The target was the DUF3168 domain-containing protein from Clostridium.

Target sequence: MQDNTEIFTILNAIASTEYQYPQSLVTASTNGQGVPADFFPVISYFDSNHNAMQYQDGKSIIEDIEYTVDVWERANPNTGELISIYSNVDKALRDNGYRRITFANLYETVTQINHYSMRYKKAFEET

Starting nanobody, numbered sequentially along its chain: QVQLVESGGGLVQAGGSLRLSCTASGRTDIIYITAWFRQAPGKEREFLATVRFGSDKKYYMDSVKGRFTISRDKGKNTVYLQMDSLKPEDTAVYYCTAVDFRALDKEYWGQGTQVTVSS

Backbone model:
């Protein structure tokens, strides 16, 4: 079973890799708990779907794994400066064979957060 | 399986200090303890502080900034919350969290430790 080491490694190589946080931290910040302005950007991801195919040789299975990748970005309310990484995330995944299937900016008006929700698929051979 | 255990809570007078510890046991080579939260009776769980993976950069909510300090030991399986200048409004159950580096949607929580600050 794919253990997501590859996607973690790809995302960790982006210049802002220290911005990987669990979903619960992002949910707390978007539910009205204030966070420091320099808390953003934030990346979160998970494998949201697995589709397996067995080749006729009986020994190889291809897993086409779908990933949900979320990026939250917020301009510093005091300076207006925005650190934006969602395009770098998308390019890094596409350059490594992840096919993007959706993209949405789910802007949160109350918190003024850009929430980029993206989905990708990539096929892996299990041995 | 991974377990997180918070300790160091207790009763303290206002203005006092406590040091909370969060220790991971089990498969710790893939687990990163990331944050402290608290929950007071009748309130939603409140994020307090985080330490970022890799750089050890730390972030604090305004309500605790300057009073609380998050830190990690060299083995990275224990995270501390040093709480100074405690106030009665800091009374809550304090929780730590950790994540699996390979799946950020897989999050672990401890059972919590009670902190009570008397006036």

Every structure and effect described here was predicted by computer, and none was measured in a lab.

## Mutant 1

K57H+R102S+A103Y was computed to be unfavorable, so the starting nanobody remained the working design. Binder K57 and A103 had only grazed the target, whereas R102 in CDR3 had formed a salt bridge with target D3. Serine cannot supply that charge, which was a plausible cost, but the mutant had no reliable pose to inspect.

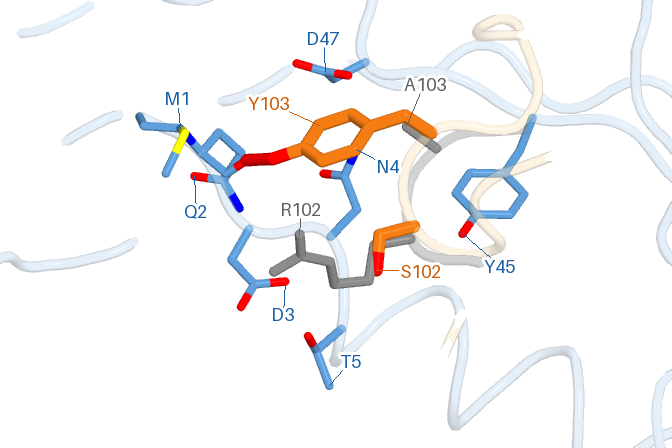
R102S+A103Y near target D3, N4 and Y45, with old side chains in gray, new ones in orange and target residues in blue. Dashes in these pictures mark polar contacts in a single prediction; the discussion ignores those that don't recur across predictions.

## Mutant 2

With R52V+E107H, the modelled interaction got weaker. In CDR2, R52 had lain against target E18, Y19 and Y21, hydrogen bonding to Y21 and the backbone of D38 and F39. Valine has neither that reach nor those donors. The hydrogen bond from binder E107 to target S24 was also at risk, and an uncertain pose left the cause open.

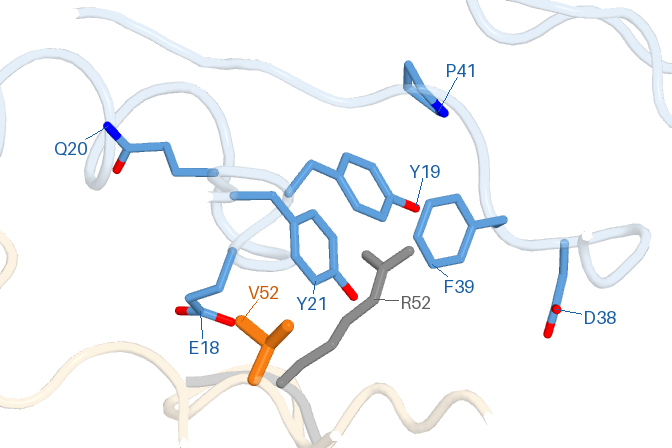
R52V beside target E18, Y19, Y21, D38 and F39.

## Mutant 3

R52Y+R102L+D105V was computed to be unfavorable. It removed a possible repulsion between binder D105 and target D47, but also both arginines, with their bonds to target Y21 and D3. Those losses may have outweighed any relief, although the new side chains could not be placed with confidence.

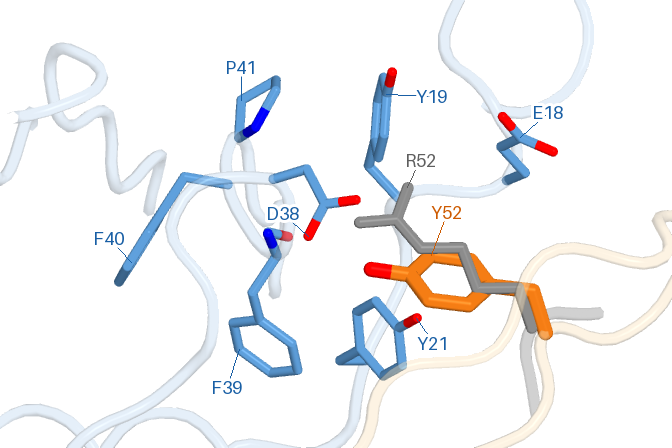
R52Y laid onto the working design's pose, near target Y19, Y21 and F39.

## Mutant 4

The modelled interaction weakened with R52D+R102K+E107L, and no dependable pose emerged. Lysine kept the charge at binder position 102, but aspartate at 52 would have faced acidic target E18 and D38. Leucine at 107 also lacked a polar side chain for target S24.

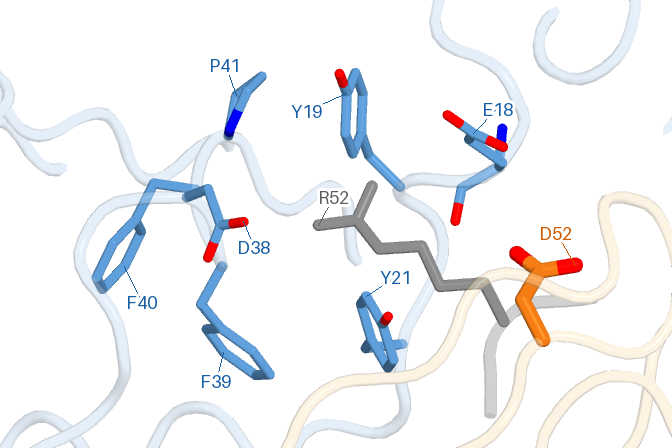
R52D laid onto the working design's pose, near target E18, Y21 and D38.

## Mutant 5

R52N+Y59Q+D105N was computed to be favorable and became the working design. In a shifted pose, binder N52 hydrogen bonded to the backbone of target E18 and touched Y19, so arginine was not essential there. Binder Q59 kept tyrosine's bond to the target D38 backbone and its contact with F39.

Binder N105 only brushed target F46, but no longer held a negative charge near D47. Neutral amides may have suited these acidic surroundings, though no single mutation could be credited.

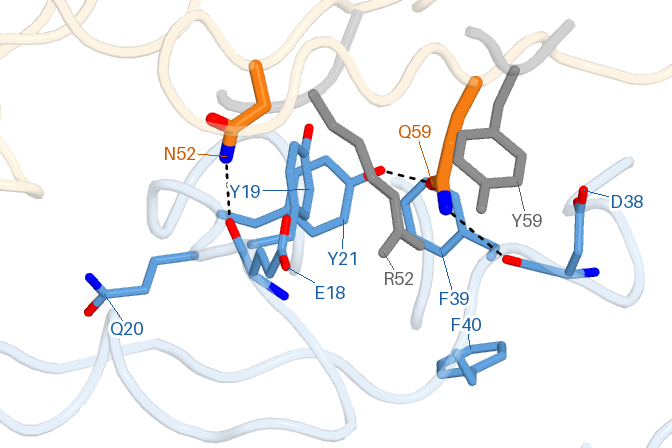
R52N+Y59Q with target E18, Y19, D38 and F39.

## Mutant 6

S55R+L104P strengthened the modelled interaction, and both mutations were carried forward. In CDR3, L104 had touched target Q20 and Y45, while proline rested against Y45 and F46 and may have stiffened the loop. Binder R55 made less contact with target E18 than serine had, offering no obvious gain. Elsewhere, binder I33 and A35 picked up contact with target L25.

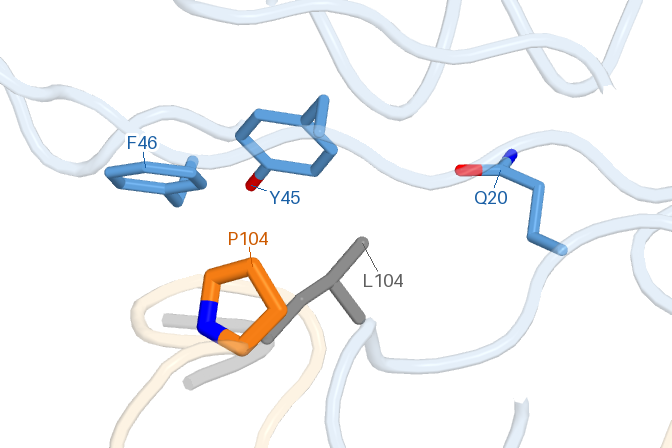
L104P beside target Q20, Y45 and F46.

## Mutant 7

T50V+K57L+E107Q was computed to be unfavorable. Locally, little explained this: binder V50 fitted more closely against target Y21 and L25, binder L57 added target Y19, and binder Q107 kept the bond to target S24. The cost may have lain elsewhere, since binder I33 left target P22 and L25, and binder N52 lost its packing against target E18.

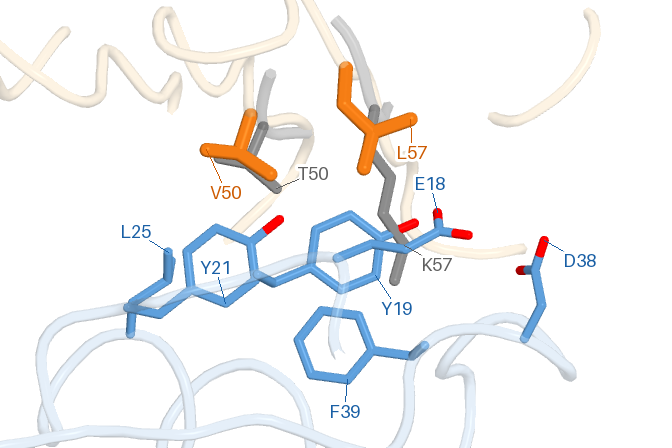
T50V+K57L near target E18, Y19, Y21 and L25.

## Mutant 8

For G54P+R102M, the modelled interaction got weaker. Proline in CDR2 reached target F8 and N12, where glycine had skimmed T17 and E18. Binder M102 kept its contact with target D3 and its backbone bond to N4, but carried no charge. The pose moved, separating binder Y32 from target Q20 and binder I33 from target P22 and L25.

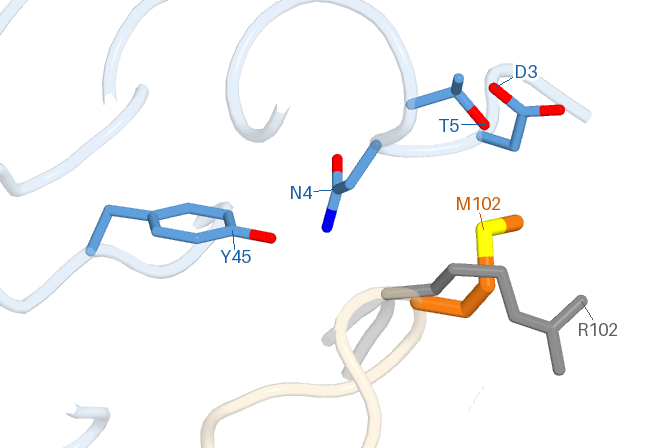
R102M beside target D3, N4, T5 and Y45.

## Mutant 9

Y32S+F101Q+P104V was computed to be strongly unfavorable. Binder Y32 in CDR1 and F101 in CDR3 had both pressed against target F8, while binder P104 had covered target Y45 and F46. Replacing two aromatic rings with polar groups probably undermined this hydrophobic patch, though no trustworthy pose was available to show it.

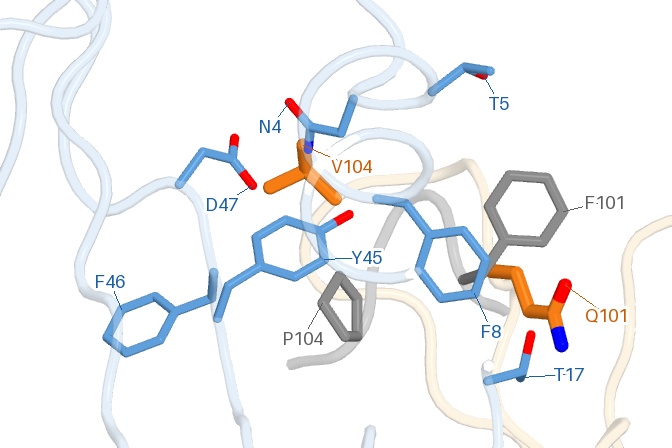
F101Q+P104V laid onto the working design's pose, near target F8, Y45 and F46.

## Mutant 10

Y32M+K57W+E107S made the modelled interaction much weaker. The pose changed, and binder W57 lay against target Y21, P36 and F39, whereas lysine had touched E18. Meanwhile, binder M32 lost target F8 and Q20, and binder S107 made no bond to target S24. The large new ring apparently did not compensate.

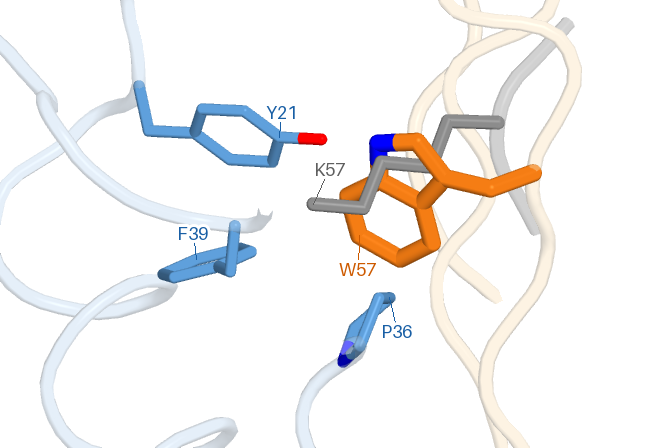
K57W near target Y21, P36 and F39, with the old binder laid onto the new pose.

## Mutant 11

The pair T50R+G54E was computed to be unfavorable. Both positions gained contacts: binder R50 formed a salt bridge with target E18, and binder E54 hydrogen bonded to target N12. However, the nanobody shifted, and its I33 and A35 came away from target L25. New polar bonds may not have repaid the cost of shedding water and rearranging the interface.

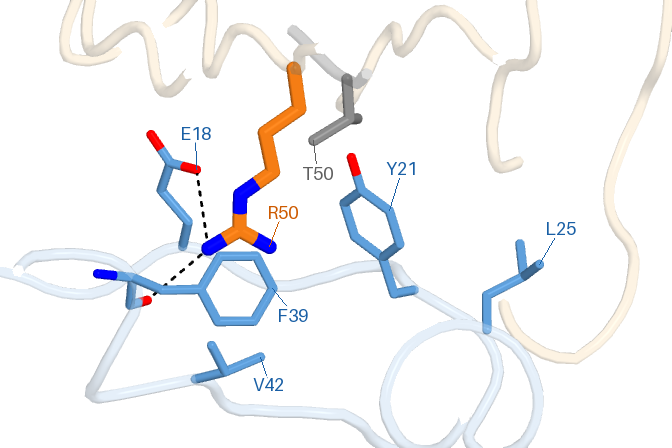
T50R among target E18, Y21, L25 and F39.

## Mutant 12

With I30S+I33L+G54L, the modelled interaction got stronger, making this the working design. Binder L54 reached target F8, and in the altered pose binder R55 hydrogen bonded to the side chain and backbone of target N12. Binder S30, like the isoleucine before it, made no lasting contact.

Binder L33 kept target Y21 but gave up P22 and L25, so those losses alone need not have explained earlier setbacks. Proline at 54 had also reached target F8, which suggested that the benefit came from the whole arrangement.

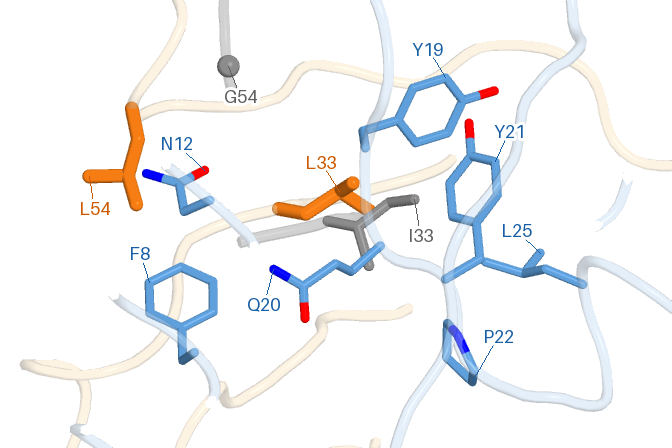
I33L+G54L with target F8, N12, Y21, P22 and L25.

## Mutant 13

K58T+F101Y+K106Q left the modelled interaction essentially unchanged and was not kept. Binder Y101 reproduced phenylalanine's contacts with target T5 and F8 and its backbone bond to Y45, suggesting that either ring fitted. Binder T58 added a backbone bond to target Y19 without evident net benefit, and position 106 stayed out of steady contact.

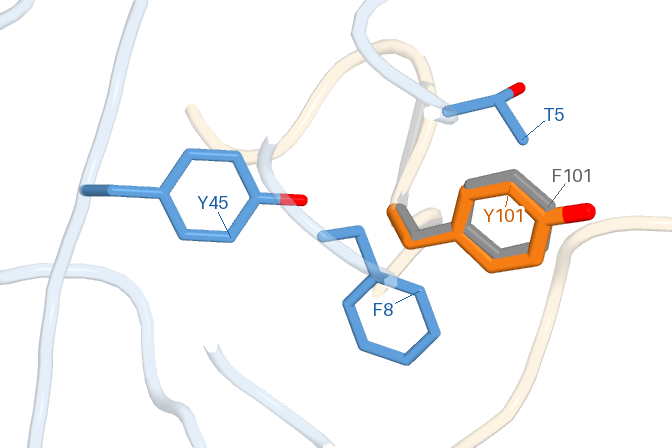
F101Y beside target T5, F8 and Y45.

## Mutant 14

L54A+R55Q+F101N was computed to be highly unfavorable. Binder A54 no longer reached target F8, and binder Q55 lost arginine's hydrogen bonds to target N12 and E18. Binder N101 retained target F8 and the backbone bond to Y45, but lost T5. Both loops thus gave up contacts on the same target helix, a likely reason for the large effect.

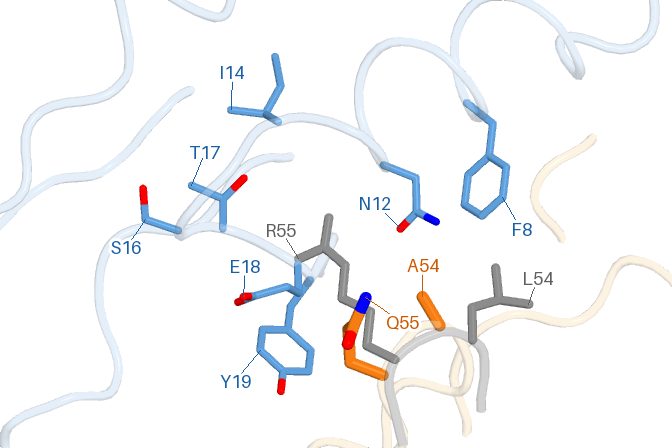
L54A+R55Q near target F8, N12 and E18.

## Mutant 15

The modelled interaction became far weaker with R55N+Q59S+F101L. Binder N55 had no lasting target contact, and binder S59 lost the bond to the target D38 backbone, probably because both were too short. Binder L101 missed target T5, as asparagine had, hinting that hydrophobicity alone did not replace a ring. Binder Y32 also slipped off target F8.

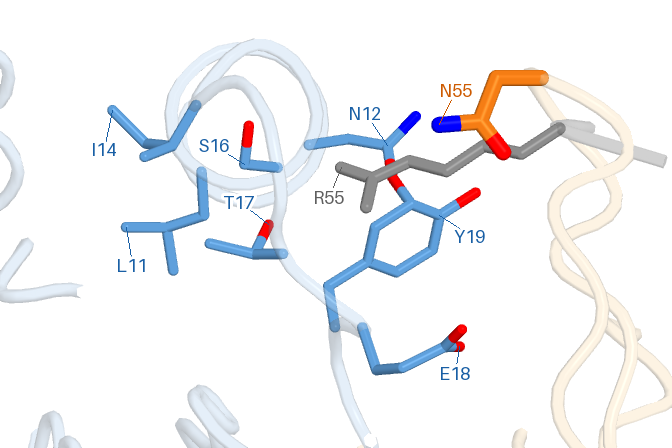
R55N near target N12, T17 and E18.

## The resulting design

Mutant 12 was the best overall, carrying I30S+I33L+R52N+G54L+S55R+Y59Q+L104P+D105N. Its modelled interaction was much stronger than that of the starting nanobody, and its interface was predicted with moderate confidence.

Final sequence: QVQLVESGGGLVQAGGSLRLSCTASGRTDSIYLTAWFRQAPGKEREFLATVNFLRDKKQYMDSVKGRFTISRDKGKNTVYLQMDSLKPEDTAVYYCTAVDFRAPNKEYWGQGTQVTVSS

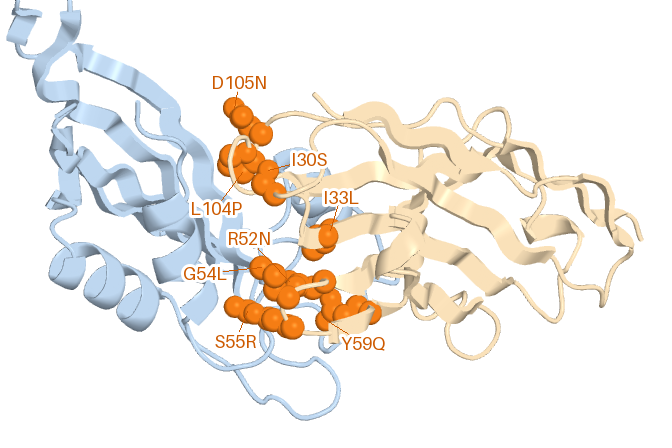
The whole final complex, with the target in pale blue, the binder in pale orange and side chains that differ from the start as orange spheres.

## What the predictions favored

The predictions favored covering the target's aromatic residues. Target F8 took rings at binder positions 32 and 101 and leucine at 54, while target Y45 and F46 took proline at 104. Binder L33 and T50 met target Y21, and framework F37 and F47 covered target L25.

Around these patches, the favored side chains were hydrogen bond donors: arginine at 55 for target N12, glutamine at 59 for the target D38 backbone, and arginine at 102 for target D3. Neutral asparagine suited binder positions 52 and 105.

Because mutations always came in groups, these preferences remained inferences. The predictions argued most strongly against combinations that removed the ring at 32 or 101 or shortened binder R55. They also disfavored those that replaced binder R102 or E107, or added bulk at 50 or 57, even when new contacts appeared.